Target, a phage gp6-like head-tail connector protein from Burkholderiaceae: MAIKQLVSFNRALSHLRVEAGEDDDAIKDLIDAASDIVVDYLKLKEIPDTWALEEGDTASTVPGPVRSAVLLVLGALYADREGTTAPLTPAVESLLIRLRDPAMA

Starting design, an 85-residue minibinder: SNYDPANYFVAELLLEKTGRRITVYVSKRELKKAKSRLEVARLAILALFEAAERNGIEPGEEISPEDLRRIIKAVEAYAAYLAAQ

The two are predicted to dock like this:
Amino acid sequence: MAIKQLVSFNRALSHLRVEAGEDDDAIKDLIDAASDIVVDYLKLKEIPDTWALEEGDTASTVPGPVRSAVLLVLGALYADREGTTAPLTPAVESLLIRLRDPAMA
Amino acid sequence: SNYDPANYFVAELLLEKTGRRITVYVSKRELKKAKSRLEVARLAILALFEAAERNGIEPGEEISPEDLRRIIKAVEAYAAYLAAQ
């Protein structure tokens, strides 16, 4: 299935709190990836033709929960893209271990 | 395919918003095939969403950005361990 963006570029920039600029192509790639992940999760055979992005004064017809999921995933991918090759610190590793331990609350 | 523990990375996550404990399963085979950081992140995100569904959780309702960051980092660390073997 060809990837179809489920949120507009401008909506994505607003969500990420980033201005258009040097990273535009990378962000568009991440929108594609986030959209594809949500489509895969929903197990859609095809994206409905009635799903259209906002254009001018016309609002998006992609269902709100779908758009919210894409934006959530986009934010995580964007943070991970800027996330580092820096090794995990002992404090970060200890937190991850505690989150896996049933005794943590 | 099945959830044979020998074939899956298994992580428990306490969801930030509610404190609910969910178990996330990520295929070791798929992790070994991943060719990029984005592919690893994709596997982690899908696994978290599927774990949420198994627990009756709508991802948009209880899954926070922090939950996603935590699972992505855990799976990336495990993928690095696999690559070093």

The site is largely helical. Target Ile37, Tyr41, Leu72, Val73, Ala76 and Leu77 form a mostly hydrophobic surface, bordered by the acidic Asp36, Asp40 and Asp80. The binder meets it mainly through helices 2 and 3. All structures and binding effects come from computational prediction rather than measurement. Each variant is built on and compared with the working design, the best one so far.

## Variant 1

Lysine stands in place of binder Arg37, which forms a salt bridge and hydrogen bond with target Asp80 and touches Thr84. Computed binding is essentially unchanged, and arginine stays. Lysine still hydrogen-bonds to the Asp80 backbone, which may make the lost salt bridge tolerable.

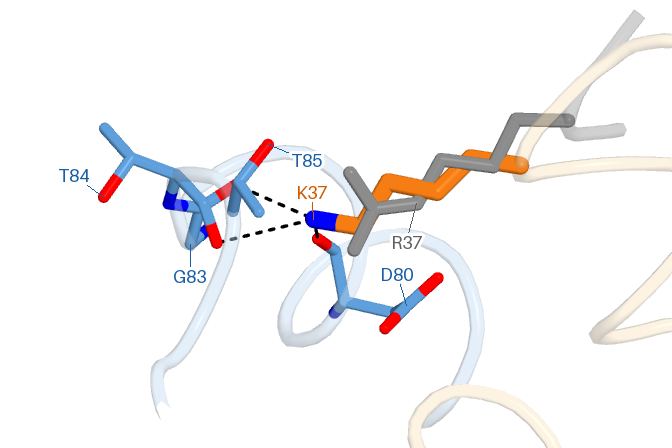
Lysine (orange) in place of binder Arg37 (gray), with target Asp80 and Thr84 (blue). Here and below, any dashes link polar atoms that lie close in one sampled model; the description keeps to bonds found in a majority of the models.

## Variant 2

Glutamate takes the place of binder Arg42, which pairs with target Asp36 and Asp40. Predicted binding weakens sharply, and no reliable complex emerges. The likely cause is repulsion between the new carboxylate and both aspartates.

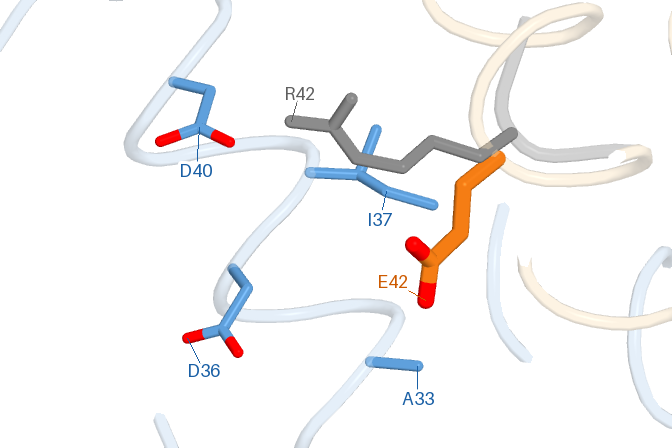
Glutamate in place of binder Arg42, with target Asp36, Ile37 and Asp40.

## Variant 3

This variant has valine in place of Leu68, a helix 3 residue resting against target Leu72 and Ala76. It is predicted to bind more weakly. Valine keeps both partners, but the binder shifts, perhaps to compensate for the shorter side chain, and its Ile45 and Ile72 lose contacts while others form.

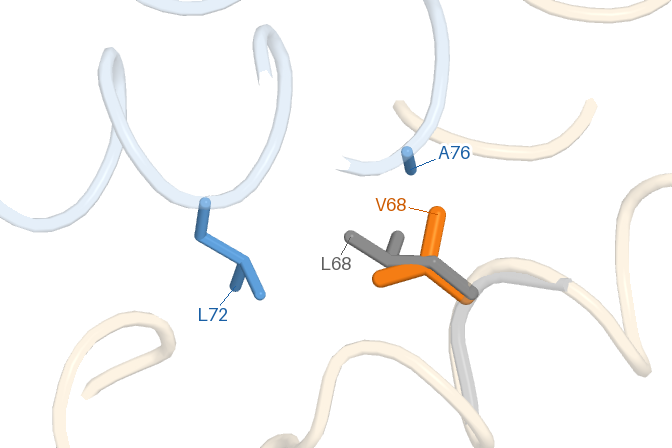
Valine in place of binder Leu68, overlaid, with target Leu72 and Ala76.

## Variant 4

Arginine is placed in strand 1 instead of binder Leu14, which only grazes target Leu99. Predicted binding holds level, and the substitution is not retained. Arginine finds no lasting partner, suggesting a peripheral position.

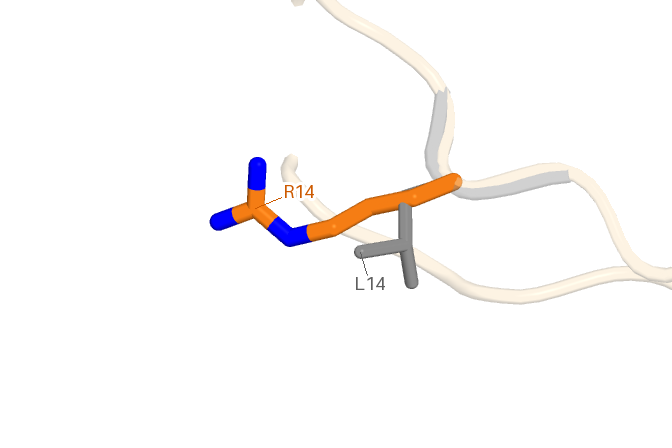
Arginine in place of binder Leu14, overlaid.

## Variant 5

The binder carries tyrosine in place of Phe49, which contacts target Tyr41 and Val73, and arginine in place of Leu68, which contacts target Leu72 and Ala76. Computed binding drops steeply, leaving no dependable pose. Both substitutions bring polar groups to a hydrophobic surface, and either could be responsible.

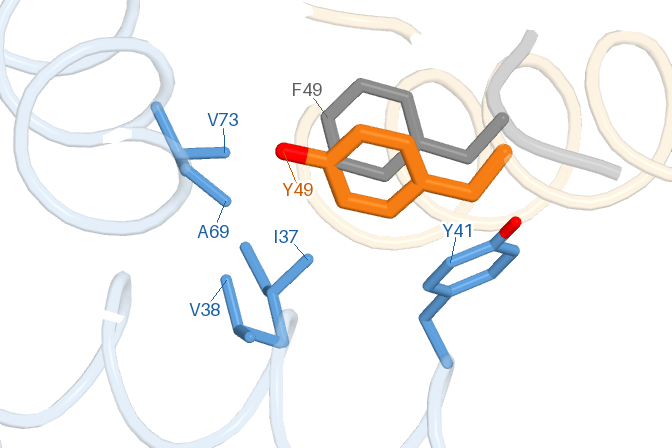
Tyrosine in place of binder Phe49, overlaid, with target Tyr41 and Val73.

## Variant 6

Arginine in place of binder Leu68 now accompanies valine in place of Leu38, which lies against target Ala33 and Leu77. The pair is predicted to weaken binding greatly, and the complex is poorly defined. Burying the charged Arg68 would explain both this variant and the previous one, although it is not tested alone.

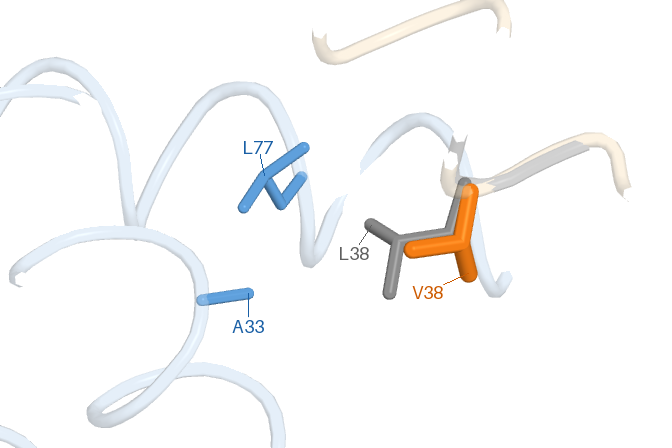
Valine in place of binder Leu38, overlaid, with target Ala33 and Leu77.

## Variant 7

Helix 2 receives aspartate in place of Glu53, which just brushes target Tyr41. Computed binding goes up, and this becomes the working design. Asp53 sits against Tyr41 and hydrogen-bonds to it. Since the charge is the same, the shorter side chain probably positions its carboxylate better.

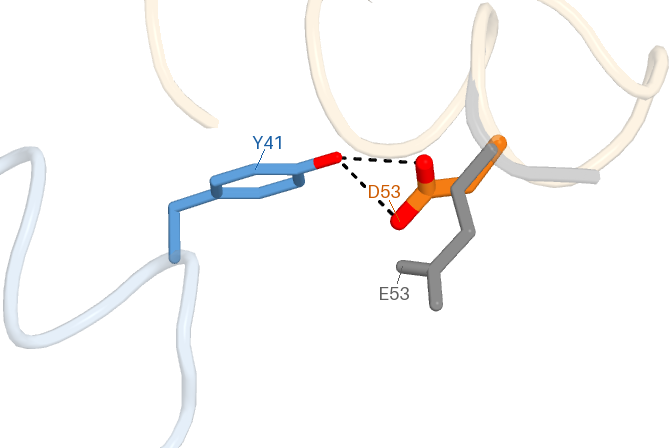
Aspartate in place of binder Glu53, with target Tyr41.

## Variant 8

A binder loop takes alanine in place of Gly60, which has no stable contact, and leucine in place of Ile63, which skims target Leu72. The variant is predicted to bind more tightly, and both substitutions are carried forward. Ala60 meets target Ser68 and Ala69, Leu63 remains marginal, and binder Leu68 now also reaches target Val73. Alanine's added methyl group plausibly extends the packing, but the two effects cannot be separated.

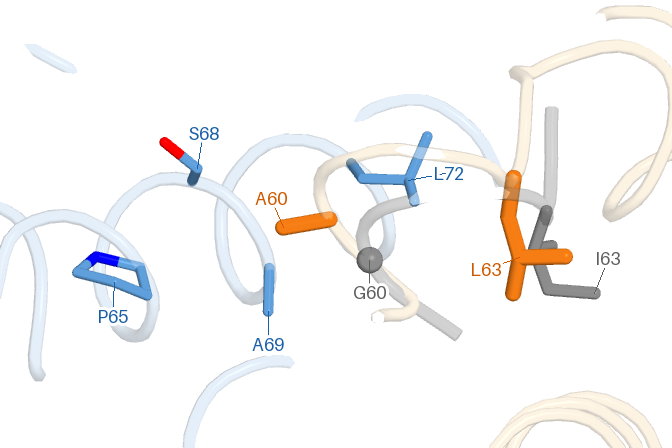
Alanine and leucine in place of binder Gly60 and Ile63, with target Ser68, Ala69 and Leu72.

## Variant 9

The substitutions are isoleucine in place of binder Val10, now without a steady partner, and tyrosine in place of Arg37, which contacts target Asp80 and Thr84. Computed binding goes down. Ile10 touches target Arg100, while Tyr37 trades the Asp80 salt bridge for a hydrogen bond, possibly a poor exchange.

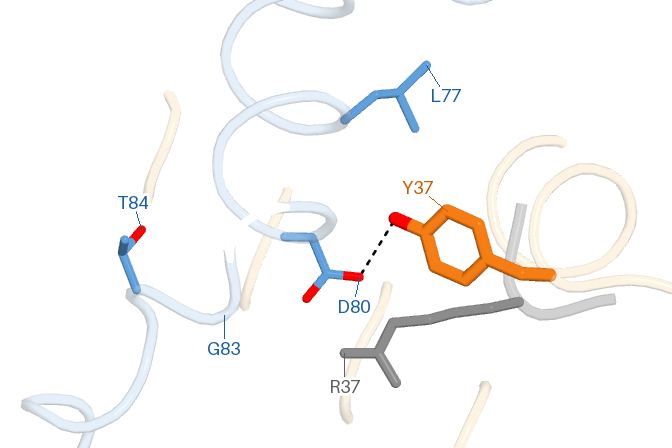
Tyrosine in place of binder Arg37, with target Leu77, Asp80 and Thr84.

## Variant 10

Glutamate appears in place of binder Arg37, the partner of target Asp80, and phenylalanine in place of Leu68, which covers target Leu72, Val73 and Ala76. Predicted binding is far weaker. Glu37 disengages, Phe68 misses Val73, and binder Glu50 and Ala60 lose their contacts. Charge repulsion and a bulky ring may both displace the binder.

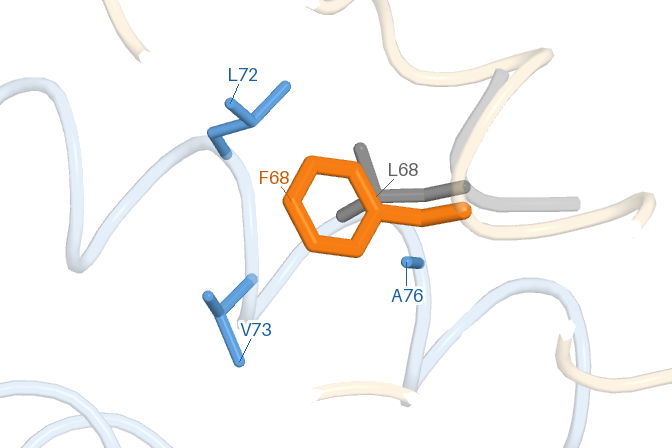
Phenylalanine in place of binder Leu68, with target Leu72, Val73 and Ala76.

## Variant 11

The sole substitution is tyrosine in place of binder Arg37, which contacts target Asp80 and Thr84. It is predicted to weaken binding. The ring lies against target Leu77 and hydrogen-bonds to Asp80, but the salt bridge there is gone, as is that between binder Arg42 and target Asp36. The new contacts apparently do not cover these losses.

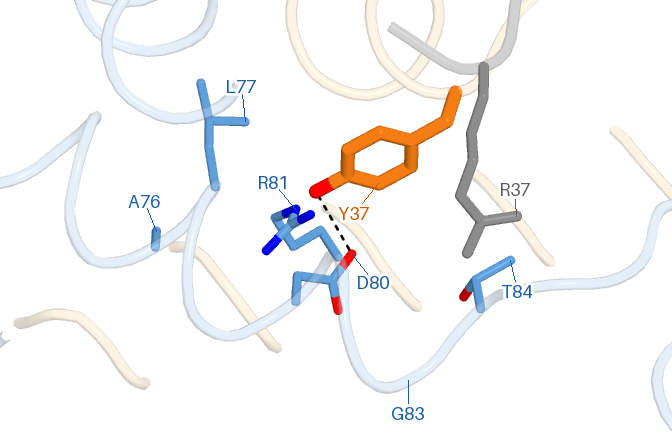
Tyrosine in place of binder Arg37, with target Leu77, Asp80 and Thr84.

## Variant 12

Helix 3 carries lysine in place of Ala74, which scarcely reaches target Val92. Computed binding stays about the same, and alanine is kept. Lysine makes no persistent contact. Binder Arg42 again loses target Asp36, so that particular salt bridge seems dispensable.

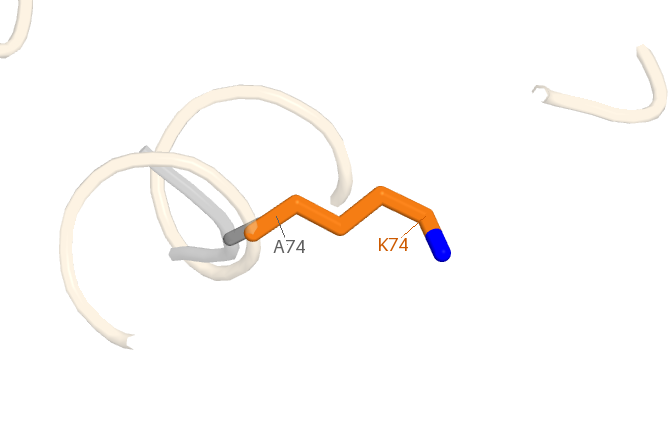
Lysine in place of binder Ala74, overlaid.

## Variant 13

The binder has alanine in place of Leu38, which touches target Ala33 and Leu77, and isoleucine in place of Leu46, which touches target Asp40 and Tyr41. It is predicted to bind much more weakly. Ala38 has no steady contact, and Ile46 retains only Asp40. Leucine's length and shape probably matter at one or both positions.

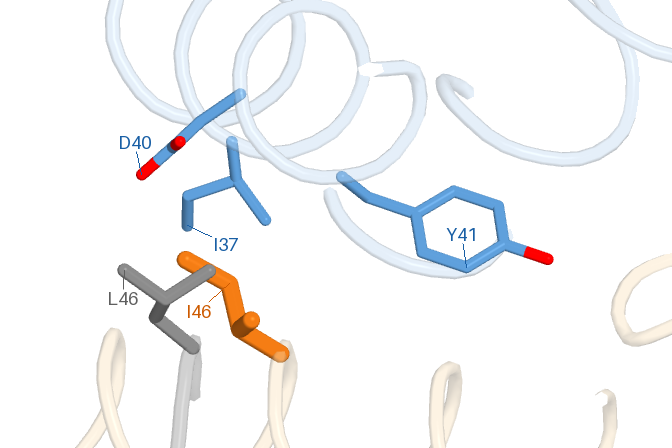
Isoleucine in place of binder Leu46, with target Ile37, Asp40 and Tyr41.

## Variant 14

Tryptophan sits in place of binder Ile45, which nestles among target Ile37, Val73 and Leu77, and phenylalanine in place of binder Lys73, now paired with target Asp80. Computed binding falls a long way, with no credible pose. Tryptophan may overfill the hydrophobic center, and the lost charge may add to the cost.

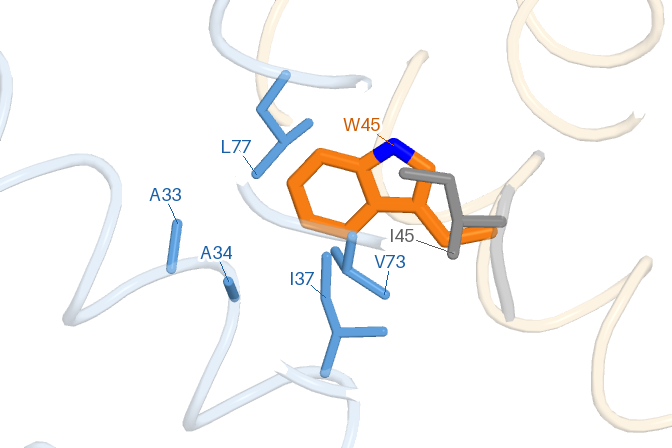
Tryptophan in place of binder Ile45, overlaid, with target Ile37, Val73 and Leu77.

## Variant 15

This variant combines asparagine in place of binder Arg42, which bridges target Asp36 and Asp40, with threonine in place of binder Phe49, which spans target Tyr41, Leu72 and Val73. A large loss of binding is predicted, and the binder's placement is uncertain. Removing the positive charge, the broad aromatic surface or both could account for it.

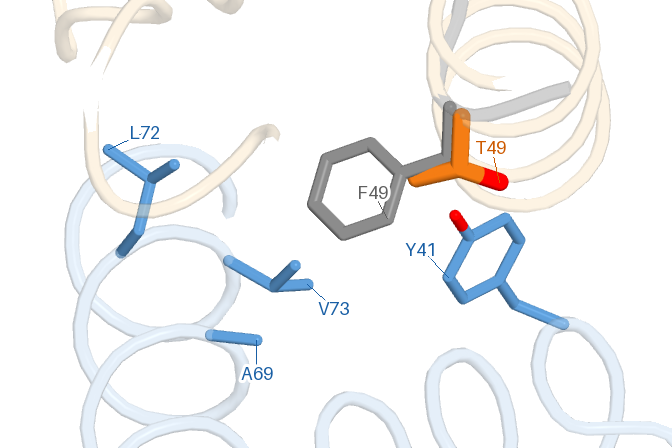
Threonine in place of binder Phe49, overlaid, with target Tyr41, Leu72 and Val73.

## Variant 16

Alanine stands in place of binder Glu50 and tyrosine in place of Lys73, residues that form salt bridges with target Lys43 and Asp80, respectively. Computed binding goes down. Ala50 has no stable partner, while Tyr73 lies along target Thr85 to Leu88 and hydrogen-bonds to the backbone there. These additions seem not to offset the two missing charge pairs.

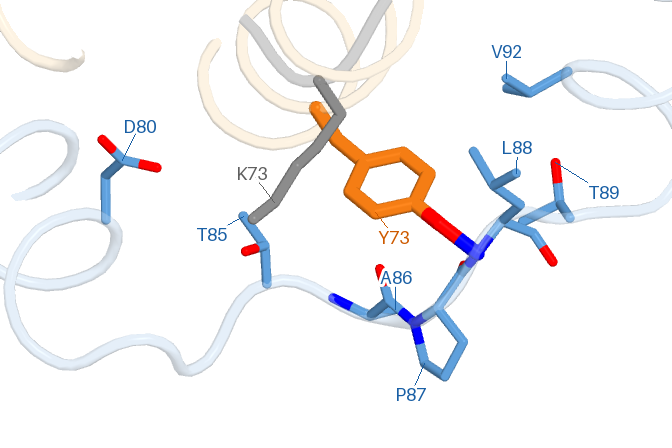
Tyrosine in place of binder Lys73, with target Asp80 and Thr85 to Leu88.

## Variant 17

Tyrosine in place of binder Arg37, which contacts target Asp80 and Thr84, is joined by isoleucine in place of binder Arg69, which has no regular contact. Together they are predicted to strengthen binding, and both are kept. Tyr37 again engages target Leu77 and Asp80, Ile69 rests against target Ala76 and Asp80, and binder Pro65 also reaches Ala76. Because tyrosine alone weakens predicted binding in the same working design, Ile69 makes the difference, probably through added packing. Whether it needs Tyr37 is untested.

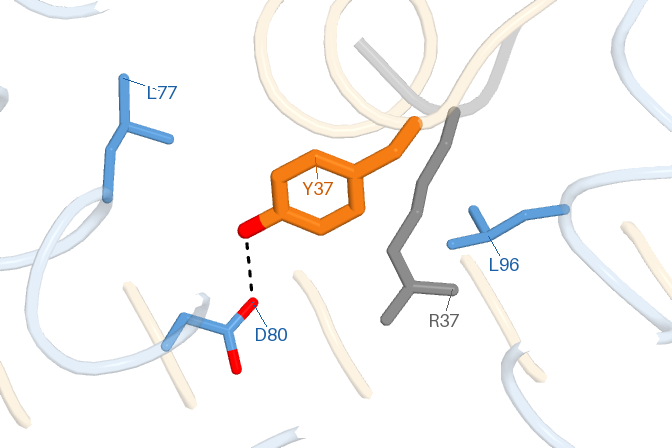
Tyrosine in place of binder Arg37, overlaid, with target Leu77, Asp80 and Leu96.

## Final design and target preferences

The best design overall is variant 17: SNYDPANYFVAELLLEKTGRRITVYVSKRELKKAKSYLEVARLAILALFEAADRNGIEPAEELSPEDLIRIIKAVEAYAAYLAAQ

It carries Tyr37, Asp53, Ala60, Leu63 and Ile69, and is predicted to bind far more tightly than the starting design, through a confidently modelled interface.

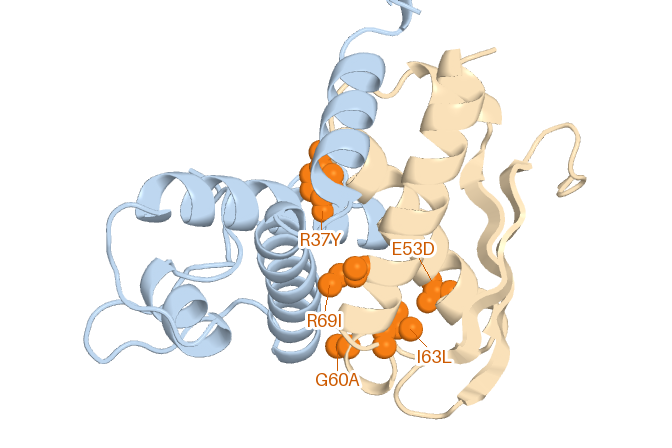
The final complex, with the target pale blue, the binder pale orange and substituted side chains as orange spheres.

The predictions favor a closely fitted hydrophobic center. Binder Leu38, Ile45, Leu46 and the aromatic Phe49 cover the target surface around Ile37, Tyr41, Val73 and Leu77, while binder Pro65, Leu68 and Ile69 cover target Leu72 and Ala76.

Around this center, they favor a positive side chain at binder position 42 facing target Asp40, and a short hydrogen-bond acceptor at 53 facing target Tyr41. Paired substitutions also support, less directly, a small nonpolar residue at 60 and salt bridges from binder Glu50 and Lys73 to target Lys43 and Asp80. Binder position 37 accepts arginine or lysine, with tyrosine favored only alongside Ile69.

The predictions argue against acidic residues facing the target's aspartates and against shortening binder Leu68. Combined substitutions further caution against shrinking the other central side chains or introducing charge or extra bulk among them.